User: What surface does this binder cover? The target is the protein-export chaperone SecB from Lacticaseibacillus paracasei, and the binder is an 82-residue minibinder.

Target: MAVLKFDGYRVDSMSYSRNSKFSDFENKRKVTYHPEFEAHTIIHEDTDKAELTLNFKVPDDFPFLVEVTITGSFSYVKVEDKTGVGLKNLVQVNGSAILFPYIRAIVSQLTGMANEYTPLLLPTINIGAILAKHSRNESK

Starting binder: GKEKVEELAKYFIDLFGDFVEVLKEHYDDPEELKAQLRSNLDFYYDLFKKVAKKKGLKIDKDQEKVFNEKAQVYFDEIDAQQ

Folding the sequences together gives this model.
């Protein structure tokens, strides 16, 4: 039995633009890829629902500027959290794993439709580790 | 002692197994699914360690090995379904 049930997602925003500051001359070497993910989790205890918002963007030195924000909706069962882990952490880590293929597809399609550079295919990444690094910034 | 660690490990392994079934619904590529599950398994193991420590329980190397072996069953099942 899953503790967390996925109820669907929505795209809050997506954008693509050419990076006017990018120079092919200066970047004929390989570009170092470091994806930027942020997450925000809201728990609705009155309905046993949760929302996870994921924001993805590329670094400022990429040939294009892309940013995508999606929000996943989840249902959860309270009955069995013996861990003290906190529902918010569970939603963030497990929910982001569920959302990742969707945001990956959006990024690929958006960068591919621009028809200038090879579409950006997000590699298989440890999204849990990336978000764990950023969770300190959201403890407030 | 040892039985309490094994019971706790079973709880986390079963939670991970439930999550595996959920995640299968959202990944078409089994290699991508397994890679993401490896990442999430690390999270589950870290939680297991945190809870064990809070309860005054110590996890030895044999128990760590058994945890990983039992969790590996889920990855093997994904491979068998291909």
């Amino acid at each position: 039995m899953a503790v967390l049930k996925f109820d669907g997602y929505r795209v809050d925003s997506m954008s693509y633009s050419r990076n006017s500051k990018f120079s092919d001359f200066e970047n004929k070497r390989k570009v170092t890829y470091h994806p930027e993910f942020e997450a925000h989790t809201i728990i609705h205890e009155d309905t046993d629902k949760a929302e996870l918002t994921l924001n993805f963007k590329v670094p400022d030195d990429f040939p294009f500027l892309v940013e995508v924000t999606i929000t996943g909706s989840f249902s959860y069962v309270k009955v069995e959290d013996k861990t003290g882990v906190g529902l918010k952490n569970l939603v963030q880590v497990n929910g982001s794993a569920i959302l990742f293929p969707y945001i990956r597809a959006i990024v690929s399609q958006l960068t591919g439709m621009a028809n200038e550079y090879t579409p950006l295919l997000l590699p298989t990444i440890n999204i849990g580790a990336i978000l764990a690094k950023h969770s300190r910034n959201e403890s407030k | 002692g040892k039985e309490k660690v094994e019971e706790l490990a079973k709880y986390f392994i079963d939670l991970f197994g439930d999550f595996v079934e959920v995640l299968k619904e959202h990944y078409d590529d089994p290699e991508e699914l397994k890679a993401q599950l490896r990442s999430n398994l690390d999270f589950y193991y870290d939680l297991f360690k945190k809870v064990a420590k809070k309860k005054g329980l110590k996890i030895d190397k044999d128990q760590e090995k058994v945890f990983n072996e039992k969790a590996q069953v889920y990855f093997d099942e994904i491979d068998a379904q291909q």

Model: Two binder helices cover a largely nonpolar helical stretch of the target, from V93 to R104, and the loops around T83 and N126. All structures and outcomes here are computed predictions, so real binding may differ.

User: The first trial is F19→Y/Y44→F. In binder helix 1, F19 touches target N94 and I98; in helix 2, Y44 hydrogen-bonds to N94. Does this undermine what the start does well?

Model: Yes, severely, in the prediction, so the start remains the running best. No reliable pose emerges. Adding a hydroxyl at 19 or removing one at 44 may upset the fit around target N94.

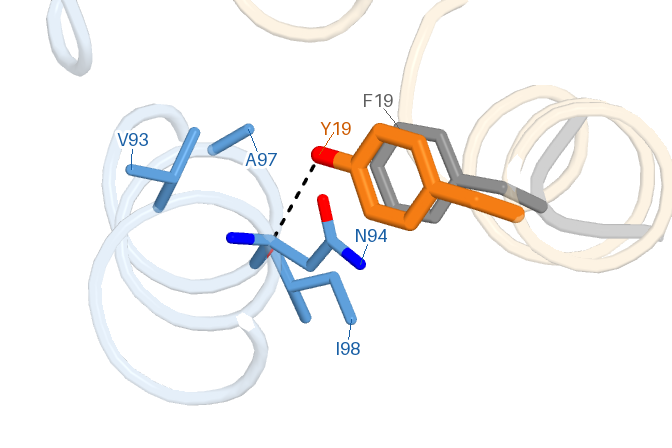
F19→Y beside target N94 and I98, with the old side chain gray, the new one orange and target residues blue. The close-ups each come from a single predicted structure, whose polar contacts are dashed; the text goes by what most predictions agree on, which may be fewer bonds.

User: Does the binder attach better after H26→Y/E32→T/V51→Y? H26 touches target F6 and I98 and hydrogen-bonds to Y102, E32 salt-bridges target R104, and V51 meets target T83.

Model: No, it is predicted to attach far less well. Y51 bonds to the target backbone at T83 and G84, but Y26 loses its hydrogen bond and T32 the salt bridge. Binder S39 and N40 also lose hydrogen bonds, and these polar losses probably dominate.

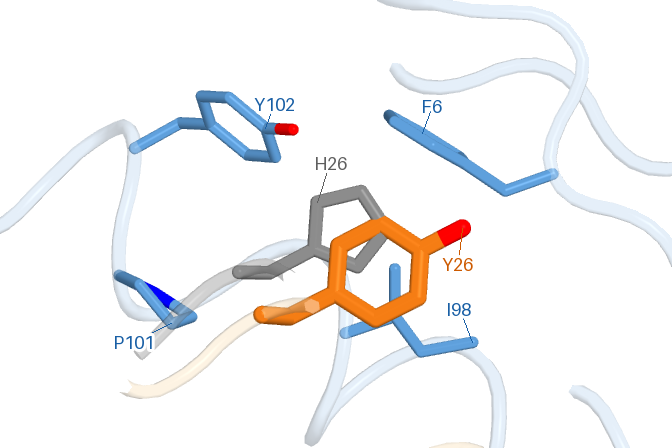
H26→Y among target F6, I98 and Y102.

User: Does Q36→F/F43→V compromise recognition? Q36 rests against target A97, and F43 against target V93.

Model: Yes, predicted recognition suffers greatly. F36 adds target F100 and T124, and V43 adds target L90, so the contacts don't explain the drop.

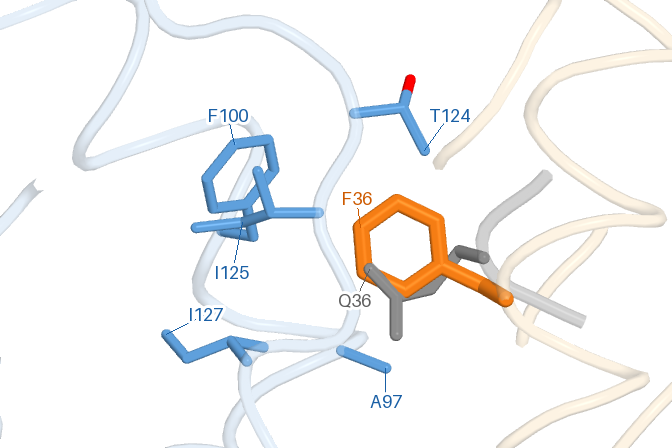
Q36→F near target A97, F100 and T124.

User: Does V22→T/E32→D undermine the running best? V22 touches target I98, and E32 pairs with target R104.

Model: No, it is predicted to build on it, and both changes carry forward. T22 only grazes target L4 and I98, while D32 keeps the salt bridge and adds a hydrogen bond to target T124. The shorter acid may suit that spot, though neither change is tested alone.

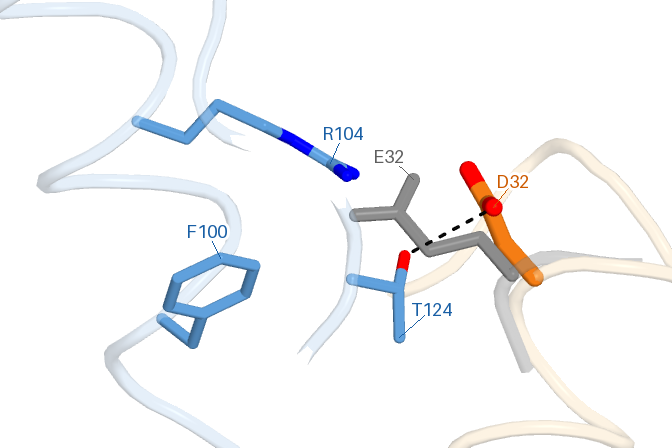
E32→D beside target R104 and T124.

User: Is attachment better with L23→I/S39→L/F43→Y? L23 contacts target A97 and I98, S39 target N126, and F43 target L90 and V93.

Model: No, modelled attachment is weaker. L39 still meets target N126, but I23 loses target I98 and Y43 loses target L90. Thinner nonpolar packing may be responsible.

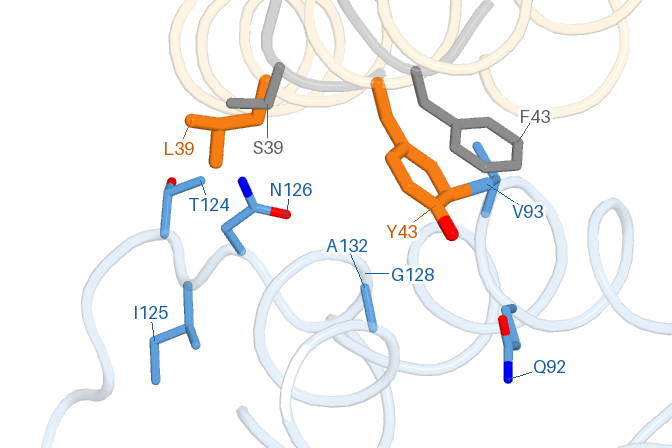
F43→Y and S39→L near target V93 and N126.

User: Does L15→I/F19→E/L47→I compromise recognition? L15 touches target M1, which L47 brushes, and F19 lies against target N94.

Model: Yes, heavily, by the prediction. Both isoleucines make only glancing contact. E19 stays against target N94, where partly burying a charge is probably costly.

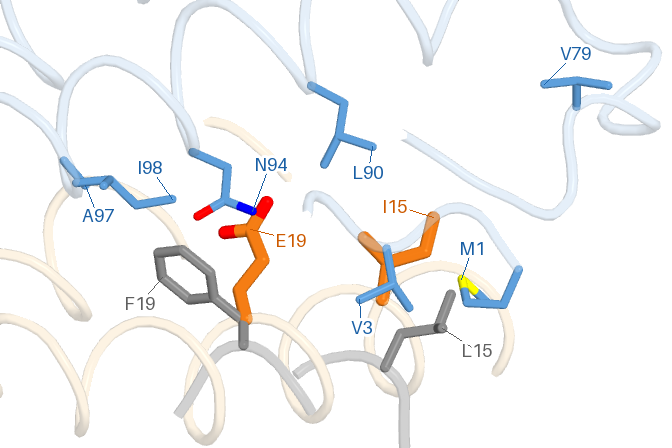
F19→E and L15→I near target M1, L90 and N94.

User: Does Q36→E/L47→S/K50→Y undermine the running best? Q36 meets target A97, L47 grazes target M1, and K50 has no lasting contact.

Model: Yes, the computed result is far worse. The binder shifts, and E36 salt-bridges target R104, while S47 and Y50 hardly reach the target. E36 may compete with binder D32 for that arginine, and serine gives up nonpolar bulk.

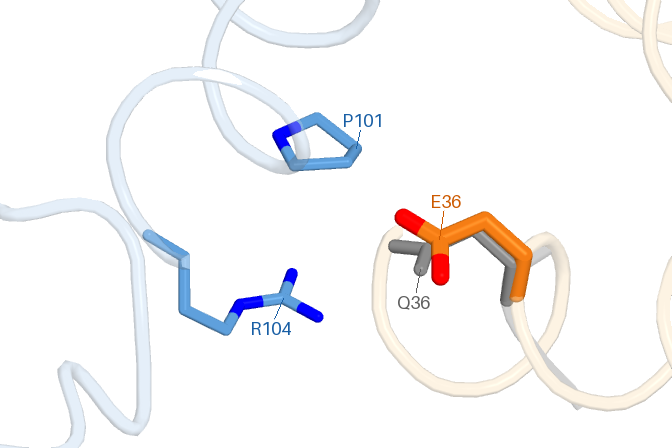
Q36→E near target P101 and R104, with the old binder overlaid on the new pose.

User: Does T22→F/Q36→M/S39→H improve attachment? T22 skims target L4 and I98, Q36 touches target A97, and S39 target N126.

Model: No, attachment is expected to be much weaker. F22 reaches target K5, F6 and I98, M36 spreads to target F100, T124 and I127, and H39 keeps target N126. These broader contacts leave the loss unexplained.

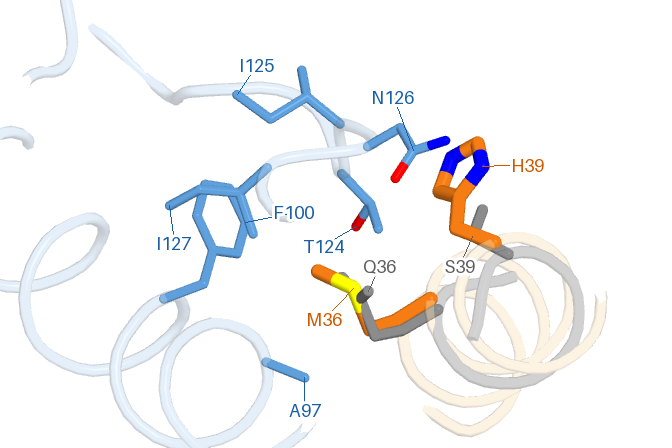
Q36→M and S39→H near target F100, T124 and N126.

User: Does L15→W/D32→E/F43→I compromise recognition? L15 contacts target M1, D32 target R104 and T124, and F43 target L90 and V93.

Model: No, predicted recognition is about the same, and the running best stands. In a shifted pose, W15 adds target T83, V85 and L90, and I43 meets target V93, G128 and A129. E32 keeps the salt bridge but loses the bond to target T124, perhaps offsetting those gains.

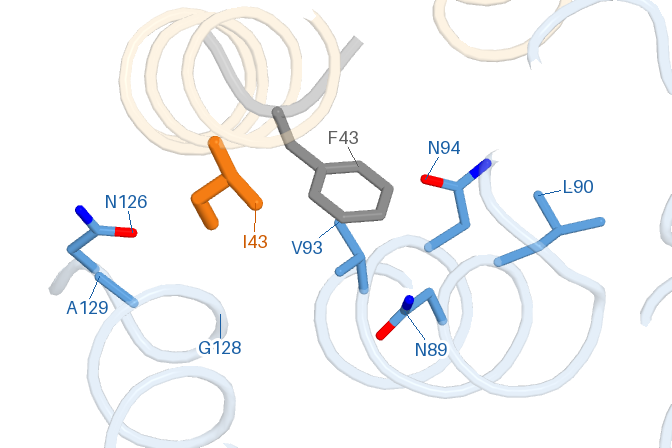
F43→I near target V93, G128 and A129.

User: Does Y27→I/V51→Y undermine the running best? Y27, in a binder loop, lies against target P101 and hydrogen-bonds to the A97 backbone; V51 touches target T83.

Model: Yes, the predicted loss is large. Y51 touches target T83 and G84, but I27 scarcely reaches target P101. Its side chain cannot hydrogen-bond either, a likely cost.

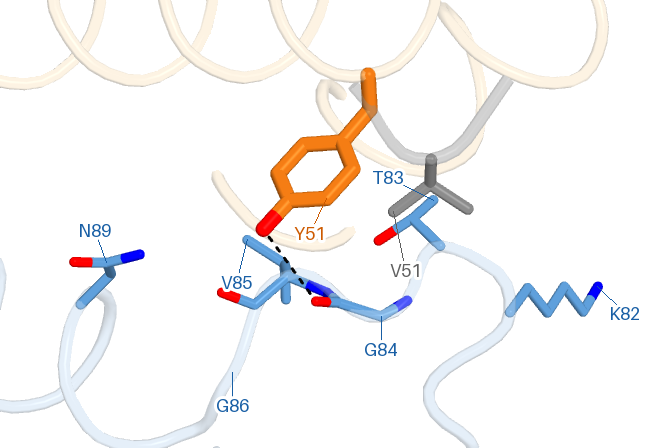
V51→Y beside target T83 and G84.

User: Does the binder attach better after L15→F/A35→D? L15 meets target M1, and A35 brushes target T124.

Model: No, it is predicted to attach less well. F15 adds target L90, and D35 presses against target T124. An acid there without a bonding partner may be unfavorable.

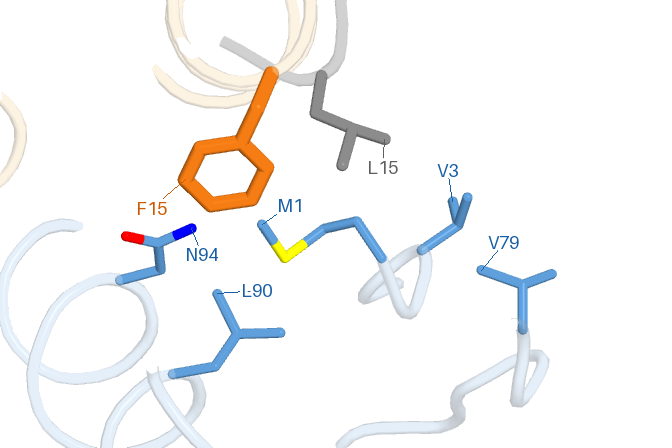
L15→F near target M1 and L90.

User: Does H26→N/L47→I compromise recognition? H26 nestles among target F6, I98 and Y102, bonding to the last, and L47 grazes target M1.

Model: Yes, modelled recognition falls sharply. I47 meets target V85 and N89, while N26 keeps the hydrogen bond but loses the packing. Tyrosine at 26 does the reverse, suggesting that histidine suits this site by supplying both.

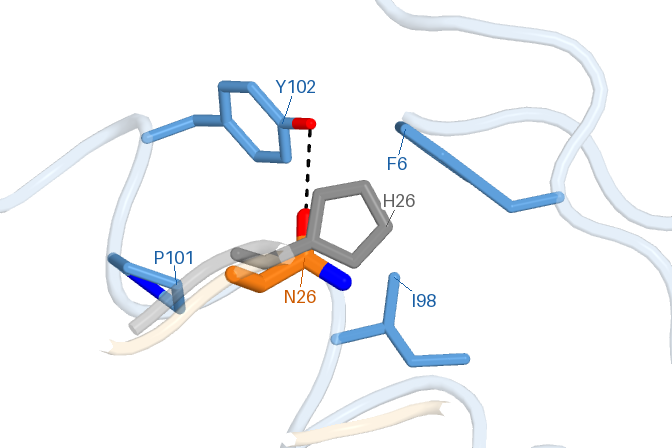
H26→N among target F6, I98 and Y102.

User: Does Q36→Y/F43→Y undermine the running best? Q36 touches target A97, and F43 target L90 and V93.

Model: Yes, greatly, according to the prediction. The tyrosines hydrogen-bond to the target backbone at A97 and A129, but the binder moves and its L15 leaves target M1. The rings may fit only in a poorer pose.

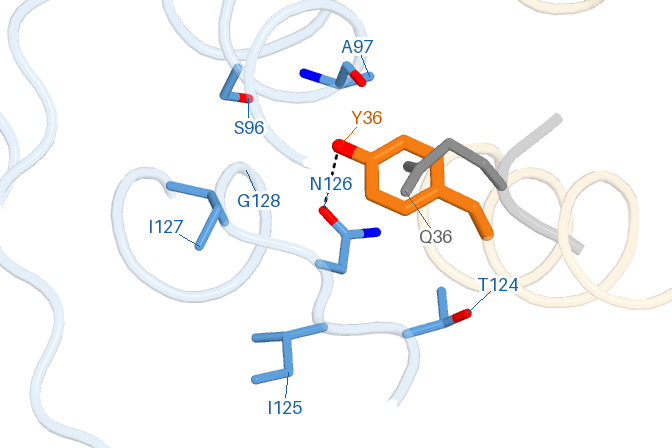
Q36→Y near target A97, T124 and I125.

User: Is attachment better with F19→I/Q36→M? F19 rests on target N94, and Q36 on target A97.

Model: No, computed attachment is weaker. The pose changes, with I19 still on target N94 and M36 adding target F100 and T124. Losing the flat ring at 19 may matter, though the contacts don't show how.

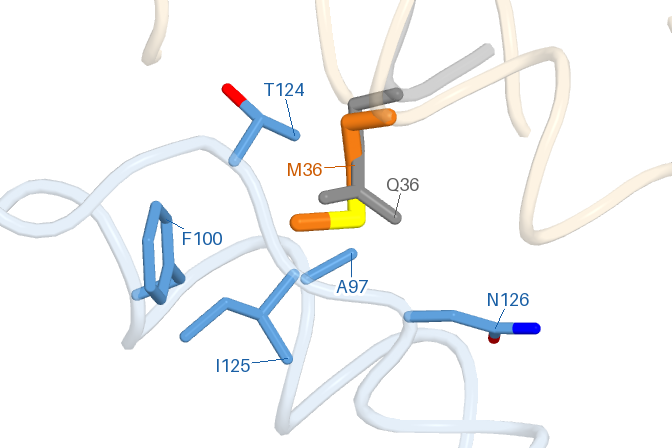
Q36→M near target A97, F100 and T124.

User: Does F19→Q/L23→D compromise recognition? F19 contacts target N94, and L23 covers target A97 and I98.

Model: Yes, predicted recognition is far poorer. The binder shifts and Q19 bonds to the target V93 backbone, but D23 keeps only faint contact and binder Y44 loses its bond to target N94. An acid probably fits this nonpolar patch badly.

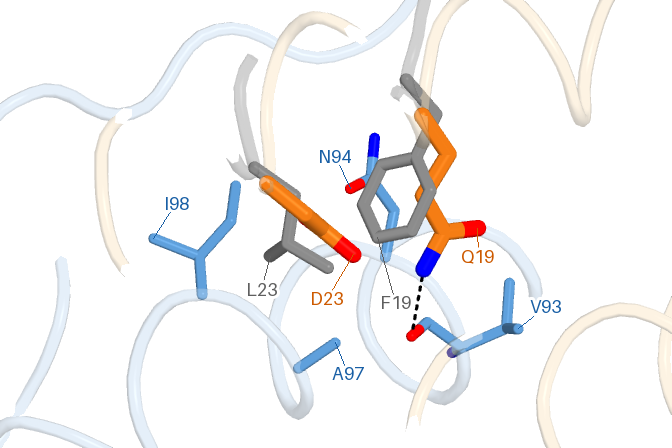
F19→Q and L23→D near target V93, N94, A97 and I98.

User: Does Y11→D/D18→Q undermine the running best? Y11 touches target M1, and D18 has no stable partner there.

Model: No, it is predicted to build on it, and becomes the running best. The binder resettles, with D11 against target K82, Q18 hydrogen-bonded to the target V3 backbone, and L15 on target V3 and T83. Charge attraction and the new bond may both help.

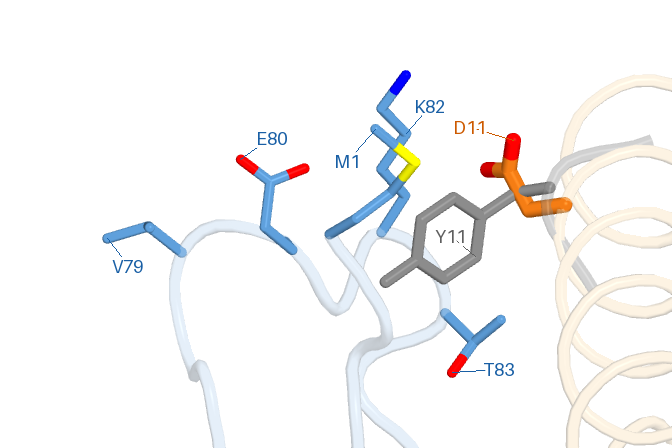
Y11→D near target M1 and K82.

User: Does the binder attach better after Q36→M/F43→I/K55→R? Q36 now touches target A97 and T124, and F43 target V93, A129 and A132; K55 makes no consistent contact.

Model: Yes, it is expected to attach better, and all three changes carry forward. M36 adds target F100 and N126, I43 keeps target V93 and A129, and R55 hydrogen-bonds to the target T83 backbone. M36 and I43 also appear in trials without gains, so the benefit may depend on R55, the combination or the altered pose.

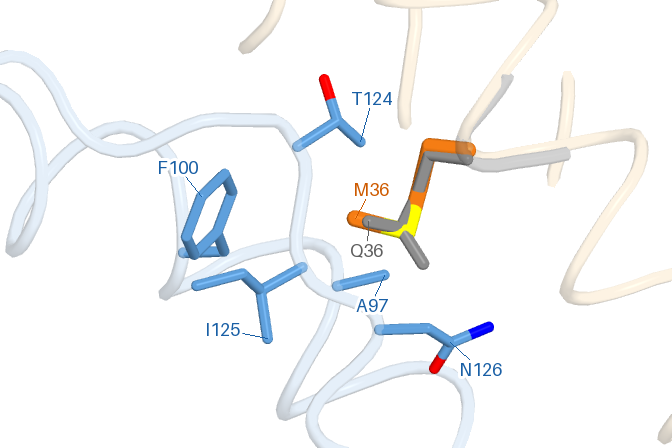
Q36→M beside target A97, F100, T124 and N126.

User: Does F12→L/Y27→D/M36→Y compromise recognition? F12 covers target T83 and V85, Y27 holds target A97 and P101, and M36 spans target A97, F100, T124 and N126.

Model: Yes, predicted recognition drops steeply. L12 loses target V85, D27 loses the backbone bond to target A97, and Y36 trades target N126 for P101. Both replacements of binder Y27 forfeit that bond, which suggests it matters.

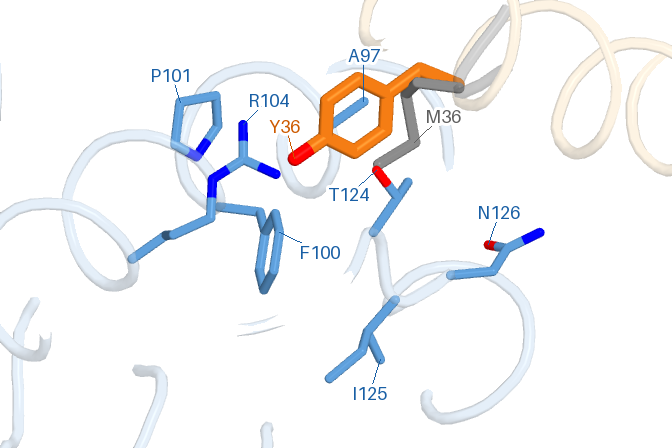
M36→Y near target A97, F100, P101 and T124.

User: Which design is best overall?

Model: The one carrying Y11→D/D18→Q/V22→T/E32→D/Q36→M/F43→I/K55→R. It is predicted to be far better than the start, with a confidently modelled interface.

Final binder: GKEKVEELAKDFIDLFGQFVETLKEHYDDPEDLKAMLRSNLDIYYDLFKKVAKKRGLKIDKDQEKVFNEKAQVYFDEIDAQQ

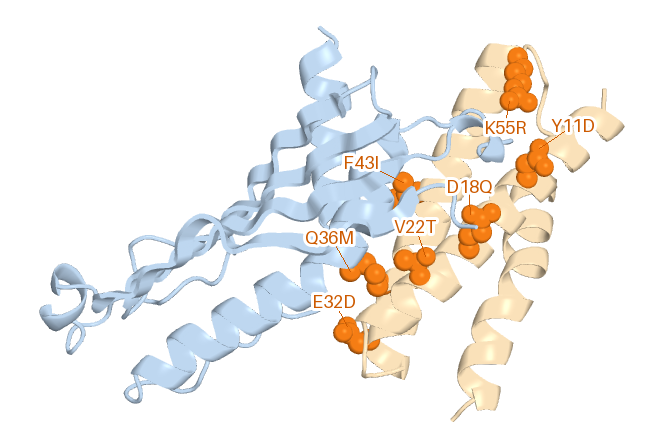
The final complex, with the target pale blue, the binder pale orange and side chains that differ from the start as orange spheres.

User: What does this target want from a binder?

Model: The predictions favor nonpolar cover over target V93, A97 and I98, supplied by binder F19, L23 and I43, with flexible M36 reaching target F100. Around these they favor rings that both pack and hydrogen-bond: binder H26 to target Y102, Y27 to the target A97 backbone, and Y44 to target N94.

At the edges, they favor a short acid at binder 32 for target R104 and T124, an acid at 11 near target K82, and hydrogen-bonding side chains at 18 and 55 that reach the target backbone.

They disfavor designs with polar or charged replacements at binder 19 or 23, aromatic rings at 36, or the loss of H26 or Y27. Since the changes come in groups, each preference is an inference, and extra contacts alone do not ensure better predicted binding.